Shaping a minibinder against an anti-sigma factor antagonist

A leucine on one helix of the target, a bacterial anti-sigma factor antagonist, lies beneath a cluster of nonpolar side chains from the starting minibinder. All structures and binding effects here are computed estimates that experiments would have to confirm.

Target: MQTLLIRPRKTQLETTAILQPQGSLTNNSVTWFIHQVNAAVMSEKHFSVVIDMNQVDSIDSAGLMAIVNAMKLAQRANKRFCLCSVPRSVSMILELTQLDGVLEIFESISELDSIFEIAA

Starting binder: SKKEKEEELAKKAQEKLKEFLEKLQKEGVKDKKELREKVLKFIEENGWIDLLLEAVSNQKVNETFEGPGGEIFSFTDLVKAIIIAANYLAENN

Structure prediction before any mutation:
């Protein structure tokens, strides 16, 4: 039995897929994001998926659906799914939908080690 | 027709939200925290949060839903209304 968690910071980063969509997550631009997320969630190389939203300008219903579907896909695959660096416009949408209560969100990618640390 | 009914449903929540926002503007609500709280309360009182969370949980996002006043909403219409509200709050915050 391997105890992968004994070296959590390096191992968690190597087993984490980090996706950084750019621009708009809208009906015209979300297809690439969907394909990348599905590939990352279904890959046996990753146990967690992080979406770094630092360069996302806007989101519409298609973008929100893509995030929700990615979360549900990761849940079915027993993988952790997180957002970070969520811009204020998107954060407001998550608050109004209360999806910020079911999505794991942290401030920046630099917090990855502390976020993925095993809590007692 | 089914297509015409679905198009009407796709606008219902957006129209209801826009009417509410116009009411807030006429009332002269200027405090940013108060404005946010009123918009959140409106969304919660219309049952939209429960409908959205149920659709997400059950993977029935292409379904229609009945609100507490008997209104019929689509998931897409609810999300579009939420985005309108978020943009409104961001512009006034």
């Amino acid at each position: 039995m391997q105890t992968l968690l004994i070296r959590p910071r390096k191992t968690q980063l190597e087993t984490t897929a980090i996706l950084q969509p750019q621009g708009s997550l809208t009906n015209n631009s979300v297809t690439w994001f969907i394909h990348q997320v599905n590939a990352a969630v279904m890959s046996e190389k990753h146990f967690s998926v992080v979406i770094d939203m630092n360069q996302v300008d806007s989101i519409d219903s298609a973008g929100l659906m893509a995030i929700v579907n990615a979360m549900k896909l990761a849940q079915r695959a027993n993988k952790r799914f997180c957002l970070c660096s969520v811009p204020r416009s998107v954060s407001m949408i998550l608050e109004l939908t209360q999806l910020d209560g079911v999505l794991e969100i942290f401030e920046s990618i630099s917090e990855l080690d502390s976020i993925f640390e095993i809590a007692a | 027709s089914k297509k015409e009914k679905e198009e009407e449903l796709a606008k219902k929540a957006q129209e209801k939200l826009k009417e509410f926002l116009e009411k807030l503007q006429k009332e002269g609500v200027k405090d940013k925290k108060e404005l946010r709280e009123k918009v959140l309360k409106f969304i919660e009182e219309n049952g939209w949060i429960d409908l959205l969370l149920e659709a997400v949980s059950n993977q029935k996002v292409n379904e229609t839903f009945e609100g507490p006043g008997g209104e019929i909403f689509s998931f897409t219409d609810l999300v579009k209304a939420i985005i309108i509200a978020a943009n409104y709050l961001a512009e006034n915050n």

That leucine is L96. Binder helices 2 and 4 meet it, while helix 3 and the following loop reach toward target M65, V68 and K72. Every substitution is in the binder, and each trial is built on and compared with the working design, the best so far.

Q: Is predicted binding to the target enhanced by R36E?

A: No, it is essentially unaltered, and R36 stays. On binder helix 2, this arginine forms a salt bridge with target E95. Glutamate reverses the charge and gives no reliable pose, but the similar outcome suggests the bridge contributes little.

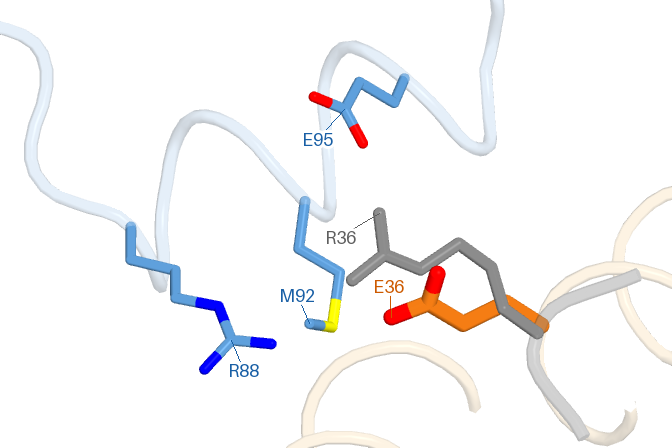
R36E near target R88, M92 and E95, with the old side chain gray, the new one orange and target residues blue. These views use one predicted model apiece and draw its polar contacts as dashes; a bond that most other predictions lack is treated as absent in the text.

Q: Does A55K/Q59E/F75V damage the modelled interface?

A: Yes, binding likely suffers. Binder A55 has no steady contact, Q59 grazes target K72 and R76, and F75 rests on target M65. The variant cannot be placed confidently. Shrinking the aromatic ring may cost packing, but the substitutions cannot be judged separately.

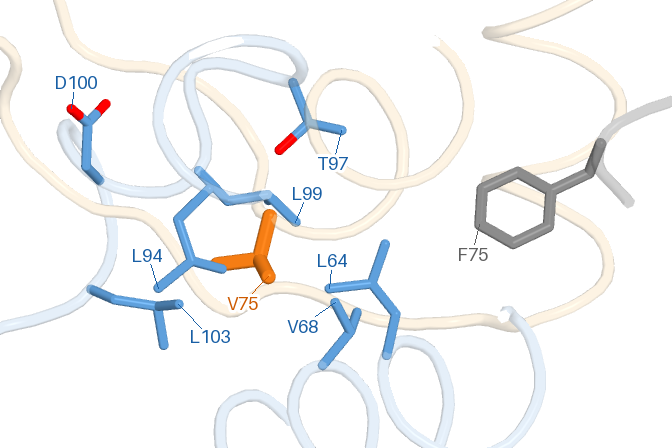
F75V laid onto the earlier pose, near target L64, V68, T97 and L99.

Q: Is A55S/S57N/I82E predicted to gain affinity?

A: No, computed affinity falls, and the pose is uncertain. Binder A55 and S57 contribute little direct contact, whereas I82 on helix 4 packs against target L96 and T97. Burying a charge there is a plausible cause, though not an isolated one.

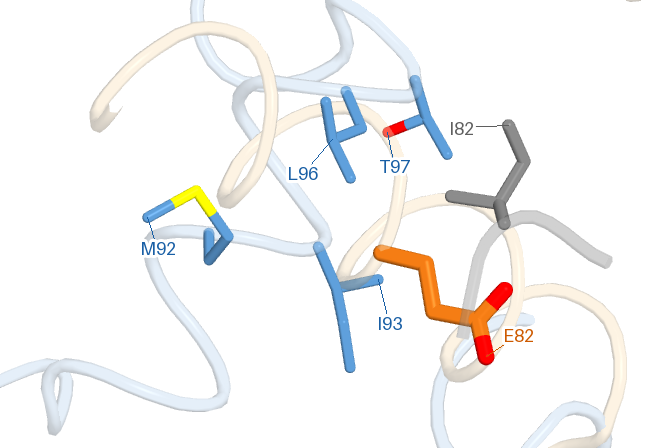
I82E laid onto the earlier pose, near target M92, I93, L96 and T97.

Q: Is computed binding enhanced by V56M?

A: Yes, and this becomes the working design. Valine on helix 3 touches target V68 and K72. The longer, flexible methionine reaches target L64, M65, V68 and L99 and keeps the backbone hydrogen bond to K72, probably filling this nonpolar patch better. Binder Q59 gains a hydrogen bond to target N69, while binder V79 loses target L64.

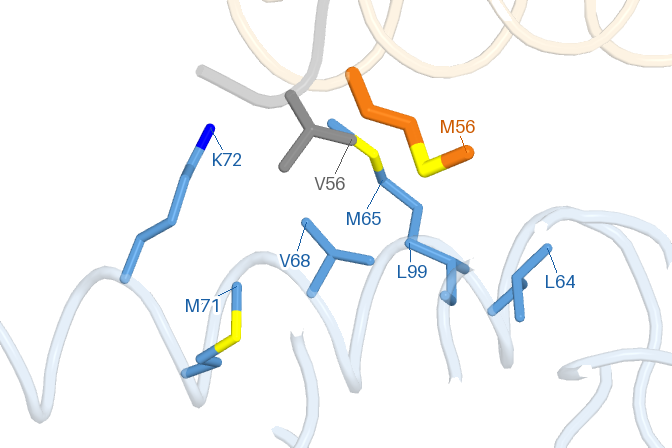
V56M among target L64, M65, V68, K72 and L99.

Q: Would I83Y damage the predicted interface?

A: Yes, binding likely suffers. Binder I83 on helix 4 fits against target D60 and I93. Tyrosine yields no dependable pose, perhaps because its ring needs more room.

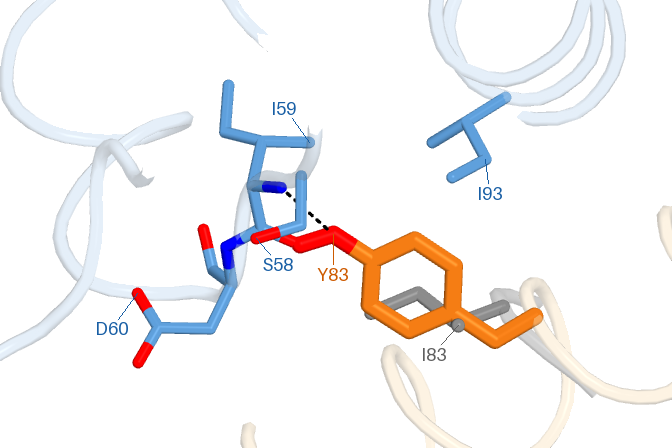
I83Y beside target I59, D60 and I93.

Q: Is V79Y a gain-of-affinity substitution in the model?

A: No, it reduces predicted affinity. Valine on helix 4 touches target S61; tyrosine contacts D60, S61 and L64 and hydrogen-bonds to the backbone of the first two. Binder L53 also gains target L99, but binder Q59 loses its bond to target N69. The ring may buy local contacts at the expense of overall fit.

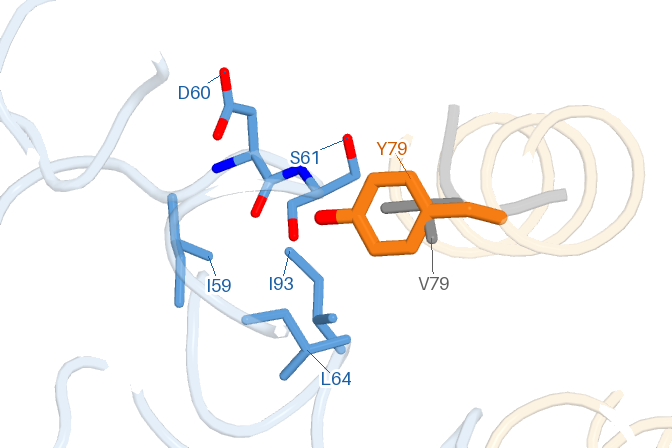
V79Y beside target D60, S61 and L64.

Q: Does A86Q enhance predicted binding?

A: No, it is greatly diminished, with no trustworthy pose. Binder A86 on helix 4 sits against target M92 and I93, where a longer, polar glutamine probably cannot fit.

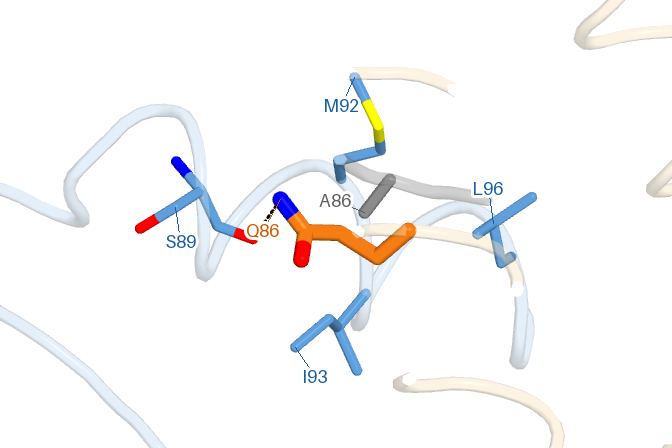
A86Q near target M92, I93 and L96.

Q: Can you tell whether I43W damages the modelled interface?

A: Yes, binding likely suffers badly. Binder I43 on helix 2 contacts target L96. Tryptophan is also hydrophobic, but leaves the pose unresolved, suggesting that shape matters in this cluster.

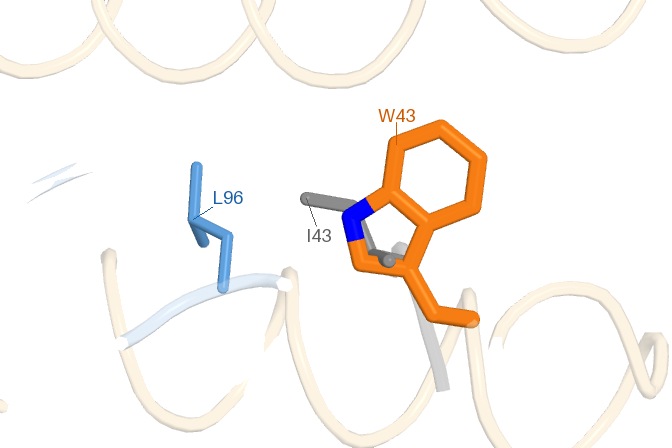
I43W beside target L96.

Q: Is V79A expected to gain affinity?

A: No, expected affinity drops. Alanine trims the side chain that meets target S61, and no convincing pose emerges. With tyrosine also losing, this position seems to prefer an intermediate size.

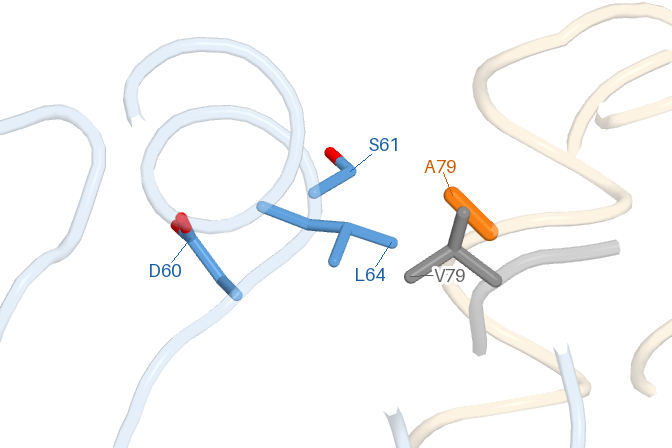
V79A near target D60, S61 and L64.

Q: Is modelled binding enhanced by R36Y?

A: Yes, and it joins the working design. The salt bridge to target E95 gives way to packing on target M92. Since charge reversal made little difference, the gain plausibly comes from the ring covering nonpolar surface.

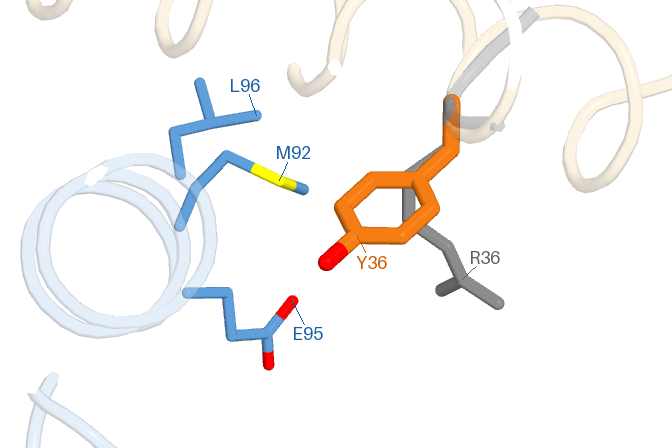
R36Y near target M92, E95 and L96.

Q: Does L17I/M56V/V61F damage the predicted interface?

A: No, it likely benefits binding, and all three carry forward. Binder position 17 on helix 1 makes no steady contact either way. Restoring V56 keeps target V68 and L99 but gives up L64 and the backbone bond to K72. In the binder loop, V61 touches target M65, whereas F61 also covers V68 and N69. Binder L52 gains target T97, and binder Q59 bonds to target R76. The ring may compensate for the smaller valine, but no substitution can take sole credit.

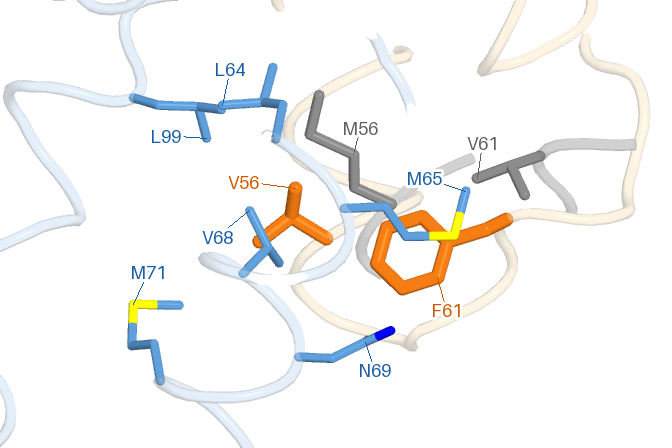
M56V and V61F near target L64, M65, V68, N69 and L99.

Q: Is V39A a predicted gain-of-affinity substitution?

A: No, computed affinity falls sharply, and the pose becomes unreliable. Binder V39 on helix 2 only brushes target L96, which hardly explains so large a loss. It may also support the binder's own packing.

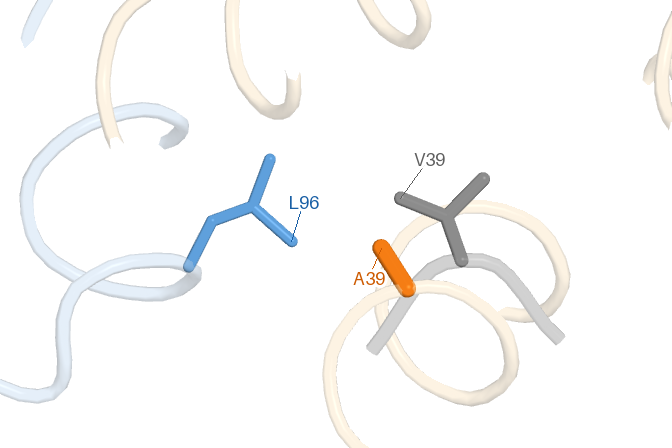
V39A laid onto the earlier pose, beside target L96.

Q: Is binding expected to be enhanced by L89H?

A: No, the model has it greatly diminished and finds no secure pose. Binder L89 on helix 4 lies against target M92 and L96, nonpolar neighbours that probably suit a polar histidine poorly.

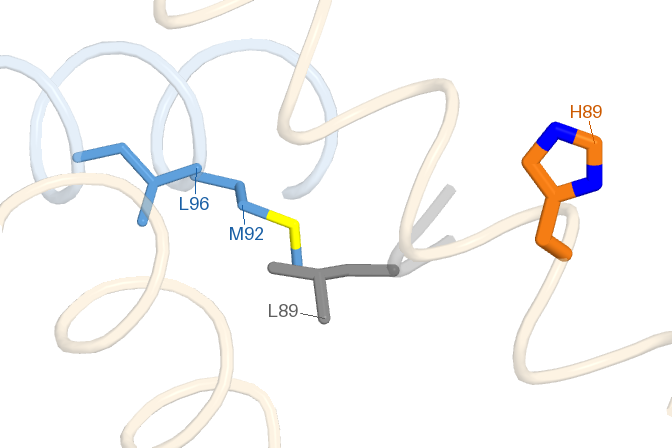
L89H laid onto the earlier pose, beside target M92 and L96.

Q: Would I72K damage the computed interface?

A: No, it likely benefits binding greatly, and enters the working design. Neither residue on binder strand 2 steadily touches the target. Binder F75 gains target L64 and L99, while binder S57 loses a backbone hydrogen bond to the target's own K72. The effect appears indirect, and the contacts do not fully explain its size.

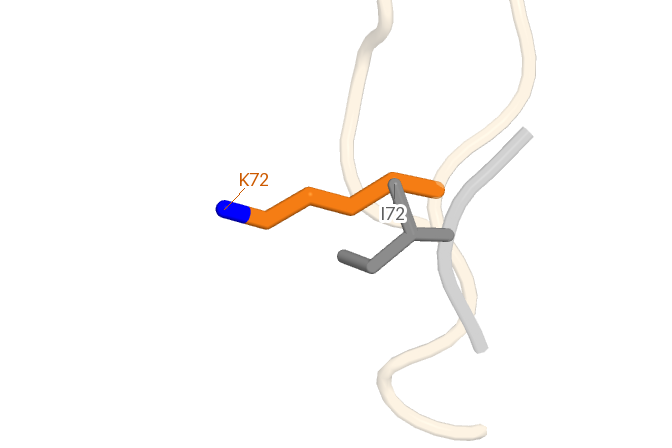
I72K, with no target residue close enough to be drawn.

Q: Does V56L gain affinity in the prediction?

A: No, predicted affinity drops steeply. Leucine keeps target V68 and adds L99 and a backbone bond to target K72. However, binder V39 loses target L96, binder Q59 its bond to target R76, and binder F61 target V68. Methionine helped before F61 arrived, so leucine's branching, or crowding by the ring, may be responsible.

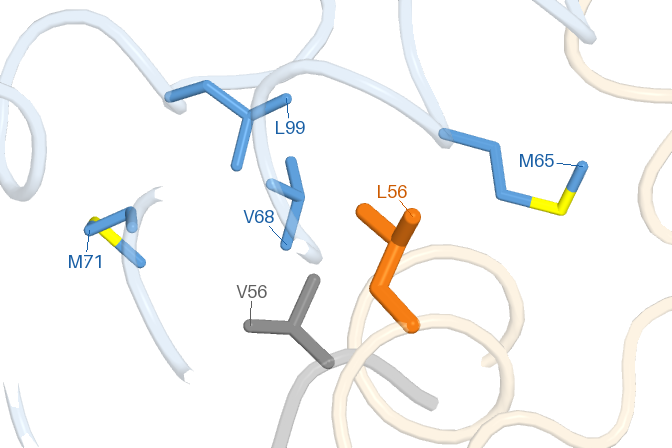
V56L near target M65, V68, M71 and L99.

Q: Is predicted binding enhanced by L53V/Q59S/I82K?

A: No, it is greatly diminished, and the binder sits differently. Binder position 53 loses its faint contact with target L99 and V102. Serine drops Q59's hydrogen bonds to target N69 and R76 and its packing on target K72. Binder K82 only skims target L96, T97 and Q98, where isoleucine packed against the first two. Any of these losses could contribute.

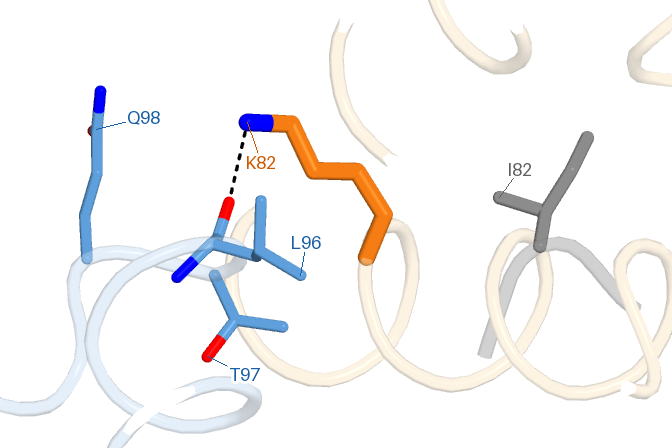
I82K near target L96, T97 and Q98, with the old binder laid onto the new pose.

Q: Does I43L damage the modelled interface?

A: Yes, binding likely suffers. Leucine still contacts target L96, but binder V39 and L40 no longer do. As with tryptophan, a different shape seems to disturb the cluster.

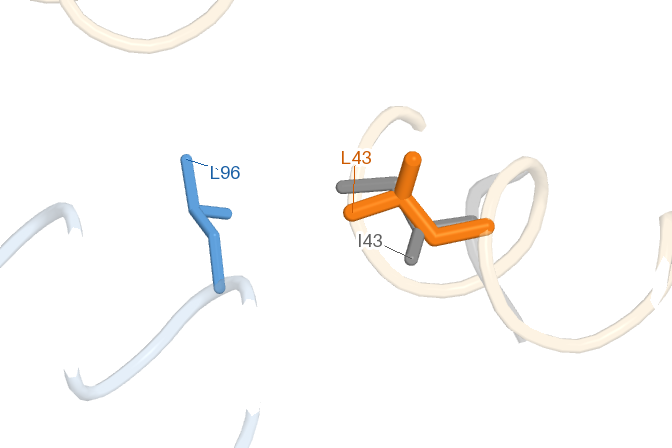
I43L beside target L96.

The best design overall is L17I/R36Y/V61F/I72K, with a confidently modelled interface and predicted binding far better than at the start.

Final binder: SKKEKEEELAKKAQEKIKEFLEKLQKEGVKDKKELYEKVLKFIEENGWIDLLLEAVSNQKFNETFEGPGGEKFSFTDLVKAIIIAANYLAENN

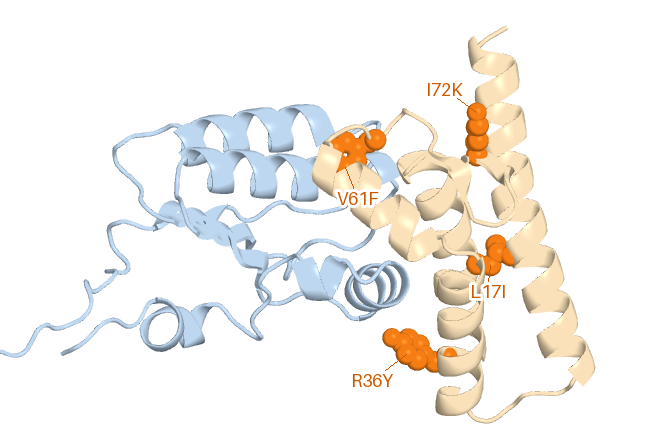
The final complex, with the target pale blue, the binder pale orange and side chains that differ from the start as orange spheres.

The predictions favor a closely fitted nonpolar cover over target M92, I93, L96 and T97. It comes from binder V39, L40, I43, I49, L52, I82, I83 and L89, with a small alanine at 86. Tyrosine is preferred at binder 36, where it finally packs on target L96 and hydrogen-bonds to E95. Around target L64, M65, V68 and L99, the favored binder combination is aromatic F61 and F75 with compact V56 and V79. At the polar rim, binder Q59 bonds to target N69 and R76, and binder E44 to target Q98. Away from the interface, lysine is favored at binder 72.

The predictions argue against polar replacements at binder 86 and 89, probably charge at 82, large rings at 43, 79 and 83, and alanine at 39 or 79. Even leucine at 43, or at 56 alongside F61, is disfavored: a new side chain seems to help only when its neighbours can still fit.